# Mutating a nanobody against an LSM domain-containing protein

The target is an LSM domain-containing protein from Ligilactobacillus hayakitensis.

Target sequence: MELERYLKNNLIRITFTDGEMLIGRPSDFMQECDDEDGANLVVIPTEGKLKGKYVCCFEHEVVNVEVIE

Starting nanobody, numbered sequentially: QVKLEESGGGLVQAGGSLRLSCAASERTYSFPIMAWFRQAPGAEREFVAVIRSYNDRTYYADSVKGRFTISRDNAKVTVYLQMNNLKREDTAVYFCAVRWSLIISRRPRSYQYWGQGTQVTVSS

Folding the sequences together gives this model.
Amino acid sequence: MELERYLKNNLIRITFTDGEMLIGRPSDFMQECDDEDGANLVVIPTEGKLKGKYVCCFEHEVVNVEVIE
Amino acid sequence: QVKLEESGGGLVQAGGSLRLSCAASERTYSFPIMAWFRQAPGAEREFVAVIRSYNDRTYYADSVKGRFTISRDNAKVTVYLQMNNLKREDTAVYFCAVRWSLIISRRPRSYQYWGQGTQVTVSS
């Protein structure tokens, strides 16, 4: 799923291929140089155990993005 | 920049135990997926164990199930590997690795940061 377009949004909900979810603020988009996982959106969760940390959301591991703000 | 430092390796007799530790220096990134891999001489790096830190879900290679336990310190970015009933086949360099994604992977190439490795040698 293409993710770069969400970098401009303030708050999003992301659903991963295994049904895990996070809500967070997009921080950066990385055109990955490594062939393994590829392009990703860096997100800072606003809630949960990962709150305030940086999480990489790889395009091939994301199944849905809901824009909240 | 993330630096991983393994410790706890060494020489042990078959049937013995070792506990490996891996500490991460980075505080701003989460590592929801933390894993151990190993590499014997002349072989490819193989999966040993992985933990999803926020819900403690674990997975093990079949060759180590029931003998090895992966865990982590909730207060620190540190992962452990308790290795019991060690066998000659467990002789390898053991690497810790971290993944910034939420999705568990057994593939070495899916991991973003690696330690330098710690040698484990099991003698007869």

All structures and binding outcomes here are computed predictions, untested by experiment.

## Arg99Lys and Ser101Tyr

Both mutations lie in CDR3 of the starting binder, which has no reliable placement on the target. Do they make it less sticky?

Result: Yes, it is predicted to be less sticky. Its placement remains uncertain, so contacts cannot explain why.

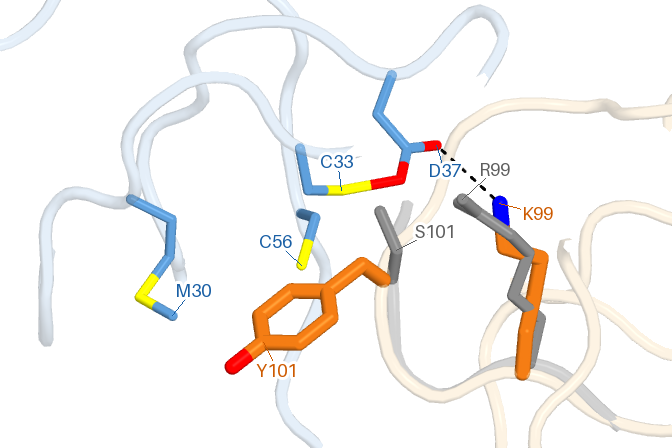
Arg99Lys and Ser101Tyr near target Cys33, Asp37 and Cys56, with old side chains gray (overlaid on the new pose), new ones orange and target residues blue. Only one of the repeated predictions is pictured each time, with dashes for its possible hydrogen bonds; a bond that most other predictions lack is treated as absent in the text.

## Ile103Phe and Arg109Tyr

Two CDR3 residues without dependable contacts become aromatic. Keep or toss?

Result: Toss; predicted binding worsens. There is still no trustworthy pose to interpret.

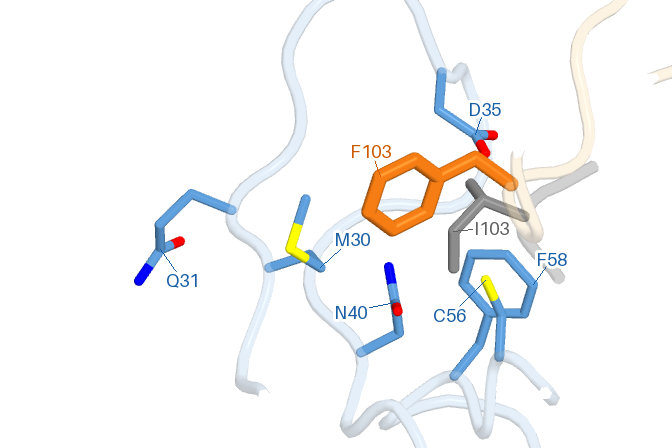
Ile103Phe near target Met30, Cys56 and Phe58, with the old binder overlaid on the new pose.

## Tyr54Ser and Ile103Val

Side chains shrink in CDR2 and CDR3 of the still unplaced binder. Is this design stronger than the running best?

Result: Yes, it is predicted to be stronger and becomes the running best. A credible pose emerges, with binder Ser54 against target Leu50, and Val103 against target Phe16 and Glu61. Reduced bulk may let the loops settle, though neither mutation is tested alone.

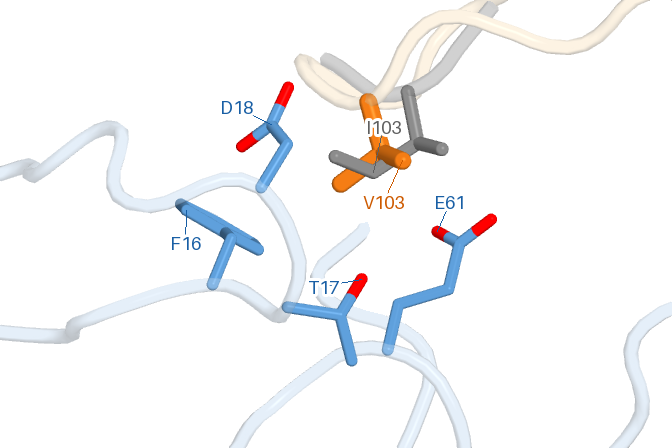
Ile103Val beside target Phe16 and Glu61.

## Ser53Leu

CDR2's Ser53 only grazes target Lys49 and Leu50. What impact does leucine have on binding?

Result: Negligible, by prediction, so serine stays. Leucine merely brushes target Lys49, probably burying little surface, while binder Tyr29 gains contact with target Tyr54.

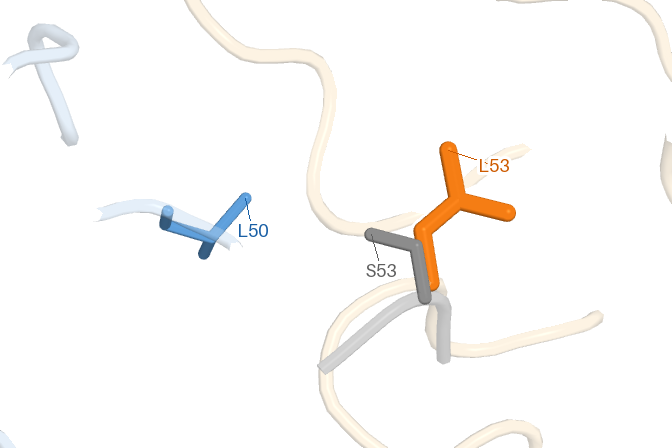
Ser53Leu near target Leu50.

## Asn55Asp and Gln112Arg

CDR2's Asn55 hydrogen-bonds to target Glu20, and CDR3's Gln112 skims target Asp37 and Phe58. Would these mutations be worth keeping?

Result: No, predicted binding declines, and the pose becomes uncertain. Aspartate may repel target Glu20, though the two mutations' effects are not separated.

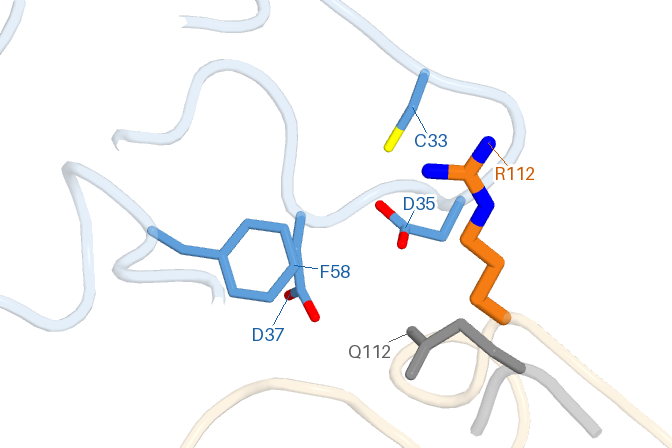
Gln112Arg near target Asp35, Asp37 and Phe58.

## Thr28Val

CDR1's Thr28 makes a backbone hydrogen bond to target Lys53. Is binding lost with valine?

Result: No, predicted binding is preserved, and the running best stands. The bond disappears, but binder Arg99 now rests against target Phe58, perhaps compensating.

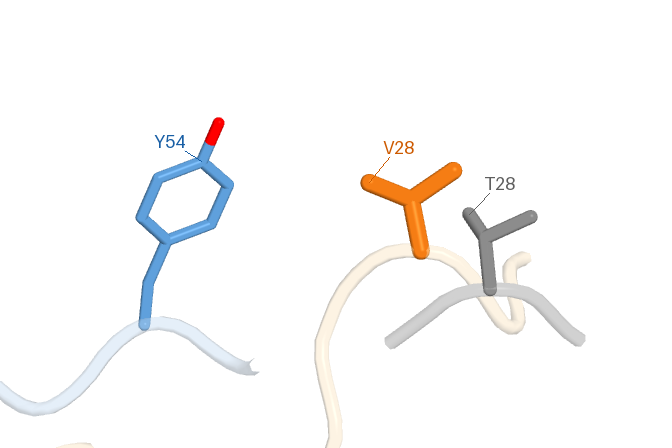
Thr28Val near target Tyr54, with the old binder overlaid on the new pose.

## Trp100Ser

CDR3's Trp100 lies against target Cys56, their backbones hydrogen-bonded. Does serine make the binder less sticky?

Result: No, it is predicted to be stickier, and serine is carried forward. It retains both contacts and hydrogen-bonds to target Tyr54's backbone. Binder Arg27 and Thr28 gain backbone bonds to target Lys53 and Tyr54 respectively, while binder Ser54 leaves target Leu50. Removing the bulky ring plausibly lets CDR1 approach the target's strand.

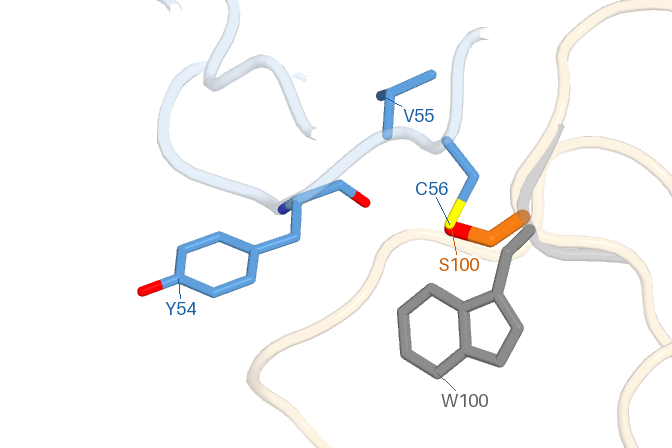
Trp100Ser beside target Tyr54, Val55 and Cys56.

## Ser110His

CDR3's Ser110 hydrogen-bonds to target Asp37. Histidine here: keep or toss?

Result: Toss; modelled binding worsens. Histidine loses the bond and hardly reaches the aspartate, suggesting that a small side chain fits better.

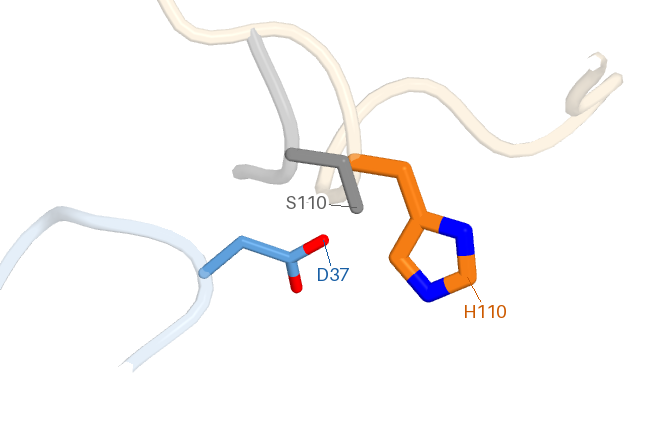
Ser110His near target Asp37.

## Ser54Tyr and Gln112Arg

CDR2's Ser54 now grazes target Glu20 and Lys49, while CDR3's Gln112 brushes target Cys56 and Phe58. Is this design stronger than the running best?

Result: Yes, it is predicted to be stronger, and both mutations stay. Binder Tyr54 lies against target Glu20, Lys49 and Leu50, hydrogen-bonding to the glutamate and, through its backbone, the lysine. Arg112 meets target Glu36. Broader packing and complementary charge may both contribute.

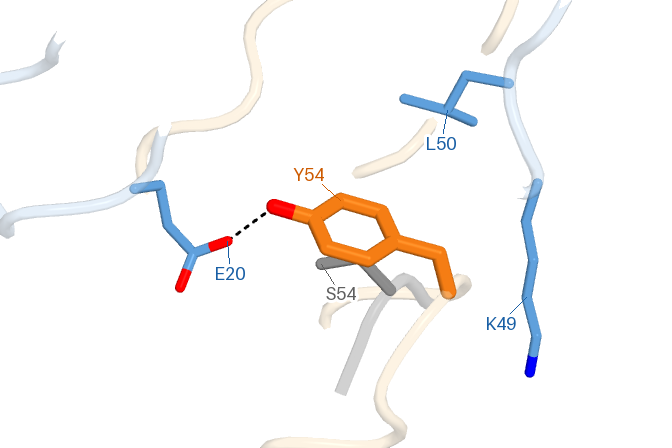
Ser54Tyr beside target Glu20, Lys49 and Leu50.

## Tyr29Phe and Pro32Leu

In CDR1, Tyr29 rests on target Tyr54 and Cys56, and Pro32 on target Leu50. How do these mutations affect binding?

Result: The predicted impact is strongly negative. Both positions keep their partners, and Leu32 adds target Val55. However, binder Thr28 and Tyr54 lose their backbone bonds, and binder Leu102 leaves target Leu50. Replacing the rigid proline may reshape the loops, although the missing hydroxyl could also matter.

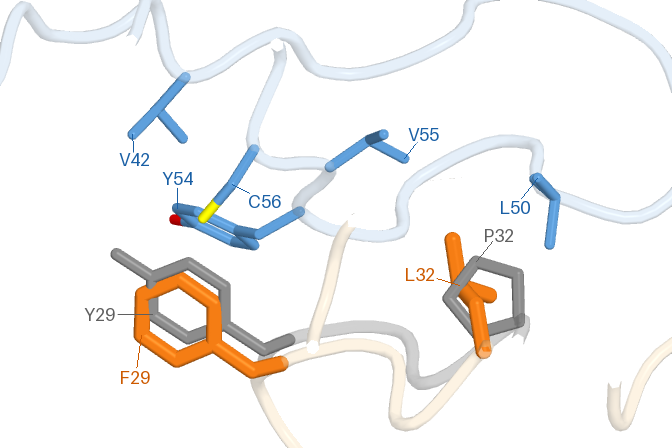
Tyr29Phe and Pro32Leu near target Leu50, Tyr54, Val55 and Cys56.

## Tyr54Thr and Leu102Ile

CDR2's Tyr54 engages target Glu20, Lys49 and Leu50, while CDR3's Leu102 contacts target Phe16, Leu22, Leu50 and Val55. Would this pair be worth adopting?

Result: Yes, predicted binding improves, giving a new running best. Thr54 keeps the backbone bond to target Lys49 and contact with Leu50. Ile102 sits against target Phe16, Glu20 and Leu22, and binder Arg109 reaches target Glu36. The mutated positions touch less, so these branched side chains may instead offer a better fit; their separate contributions are unknown.

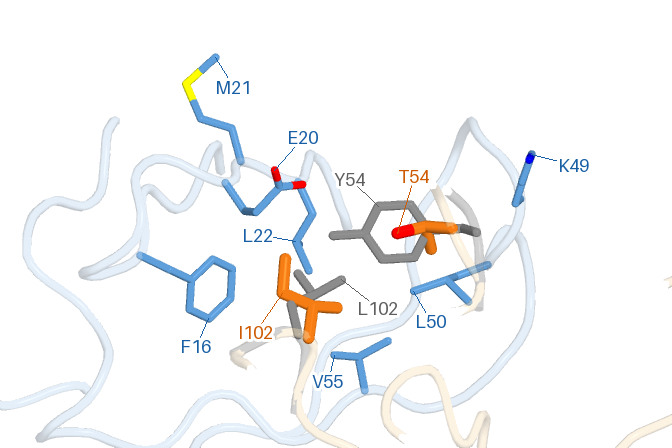
Tyr54Thr and Leu102Ile among target Phe16, Glu20, Leu22, Lys49 and Leu50.

## Asn55Thr and Ser110Lys

CDR2's Asn55 now only skims target Glu20, as CDR3's Ser110 does target Asp37. Is binding lost with these mutations?

Result: Yes, computed binding declines. Thr55 remains peripheral, and Lys110 gains a hydrogen bond to target His60, so the contacts do not explain the loss.

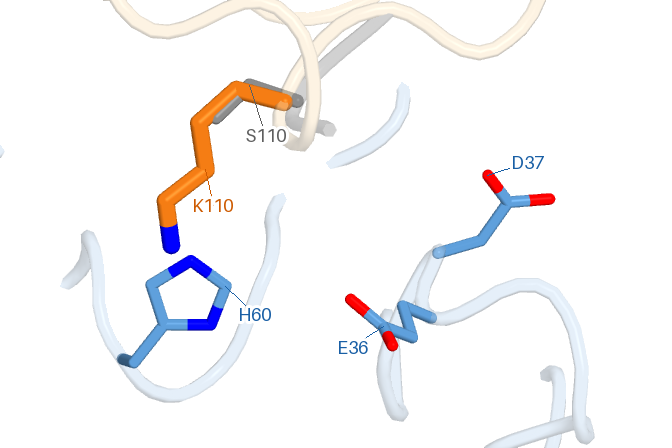
Ser110Lys near target Glu36, Asp37 and His60.

## Val103Tyr

CDR3's Val103 nestles against target Phe16 and Glu61. Does tyrosine make the binder less sticky?

Result: Yes, it is predicted to be far less sticky. Tyrosine keeps both partners, adds target Thr17 and Asp18, and hydrogen-bonds to the threonine. The ring is probably too large for this site despite its extra contacts, consistent with the earlier design containing Ile103Phe.

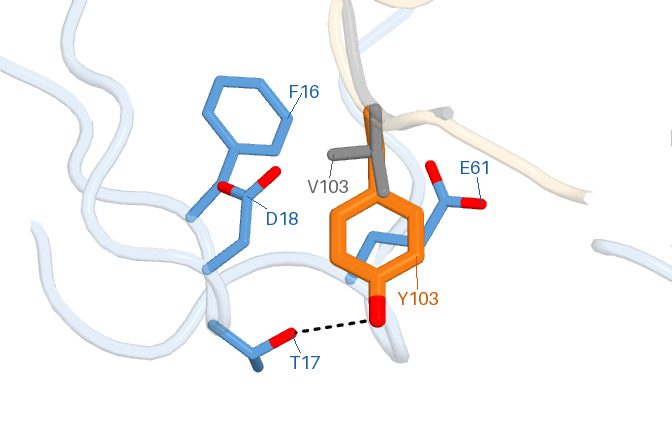
Val103Tyr beside target Phe16, Thr17, Asp18 and Glu61.

## Tyr29Phe and Ser110Glu

CDR1's Tyr29 leans on target Tyr54 and Cys56, and CDR3's Ser110 grazes target Asp37. Keep or toss this pair?

Result: Toss; predicted binding worsens. Phe29 retains its contacts, but Glu110 sits near the similarly charged target Glu61. Binder Arg99 loses its salt bridge to target Asp37, and Arg109 leaves target Glu36. Repulsion is a plausible cause, though Tyr29Phe may contribute.

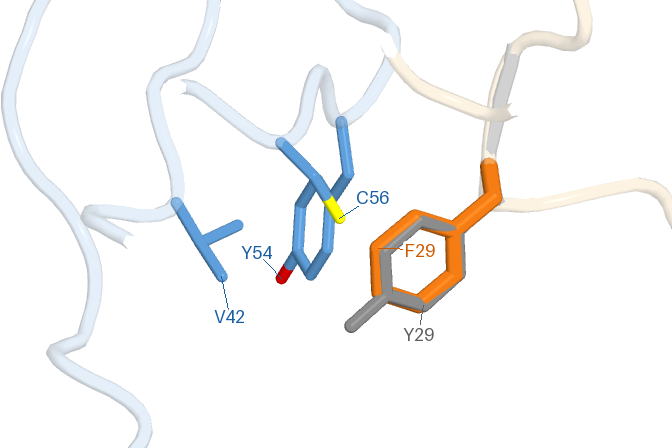
Tyr29Phe near target Val42, Tyr54 and Cys56.

## Thr28Tyr and Ser30Met

CDR1's Thr28 and Ser30 both pair backbones with target Tyr54. Ser30 also bonds to that backbone through its hydroxyl and touches target Lys53. Is this design stronger than the running best?

Result: No, it is predicted to be weaker. Backbone pairing survives and Met30 adds target Leu50, but the hydroxyl's bond disappears, as does binder Arg109's contact with target Glu36. Extra packing may not repay these losses, and either mutation could be responsible.

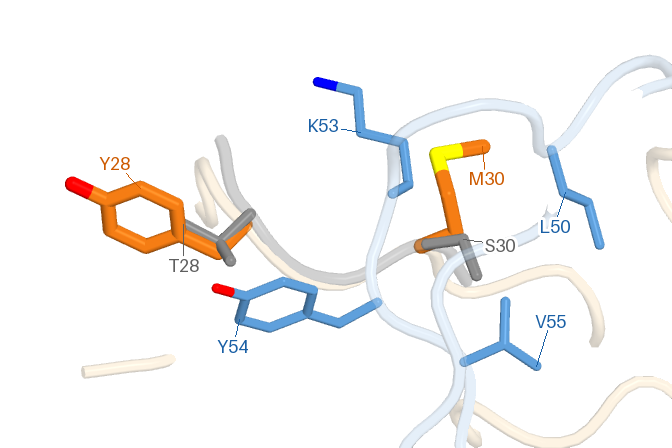
Thr28Tyr and Ser30Met near target Leu50, Lys53 and Tyr54.

## Ser100Tyr

CDR3's Ser100 touches target Cys56 and pairs with its backbone. What is tyrosine's impact on binding?

Result: Strongly negative, by prediction. The unchanged contacts offer no explanation, but serine outperforms both tyrosine and tryptophan, suggesting limited room.

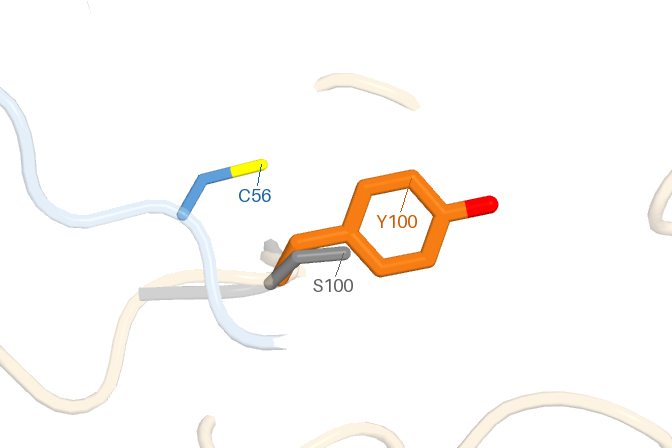
Ser100Tyr beside target Cys56.

## What does this target want from a binder?

The best design combines Tyr54Thr, Trp100Ser, Leu102Ile, Ile103Val and Gln112Arg. It has a confidently modelled interface and is predicted to bind far better than the start.

Final sequence: QVKLEESGGGLVQAGGSLRLSCAASERTYSFPIMAWFRQAPGAEREFVAVIRSTNDRTYYADSVKGRFTISRDNAKVTVYLQMNNLKREDTAVYFCAVRSSIVISRRPRSYRYWGQGTQVTVSS

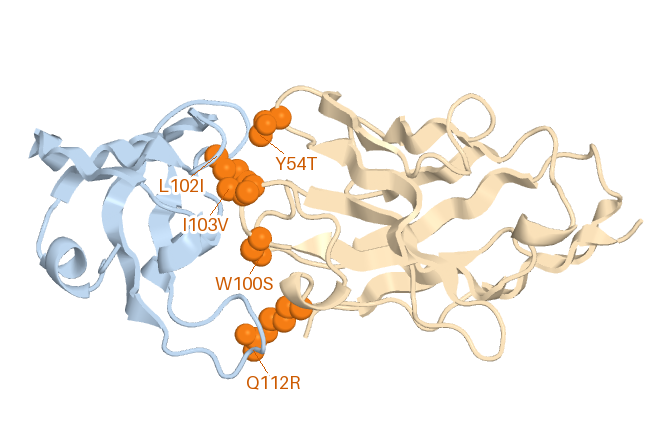
The final complex, with the target pale blue, the binder pale orange and mutated side chains as orange spheres.

The predictions favor backbone pairing with a target strand: binder Thr28 and Ser30 with target Tyr54, and a small residue at binder position 100 with target Cys56. They also favor compact hydrophobic side chains, Ile102 and Val103, against target Phe16, while binder Pro32 and Thr54 cover target Leu50.

Arginines complement the surrounding acidic surface. Binder Arg52 forms salt bridges with target Asp18 and Glu20, Arg99 with target Asp37 and Glu61, and Arg107 with target Glu36, although none is tested in isolation.

The predictions argue most clearly against aromatic bulk at binder positions 100 and 103, and they favor keeping Ser110. More tentatively, since the evidence comes from paired mutations, they favor leaving binder Tyr29, Ser30 and Pro32 alone and avoiding negative charge at positions 55 and 110.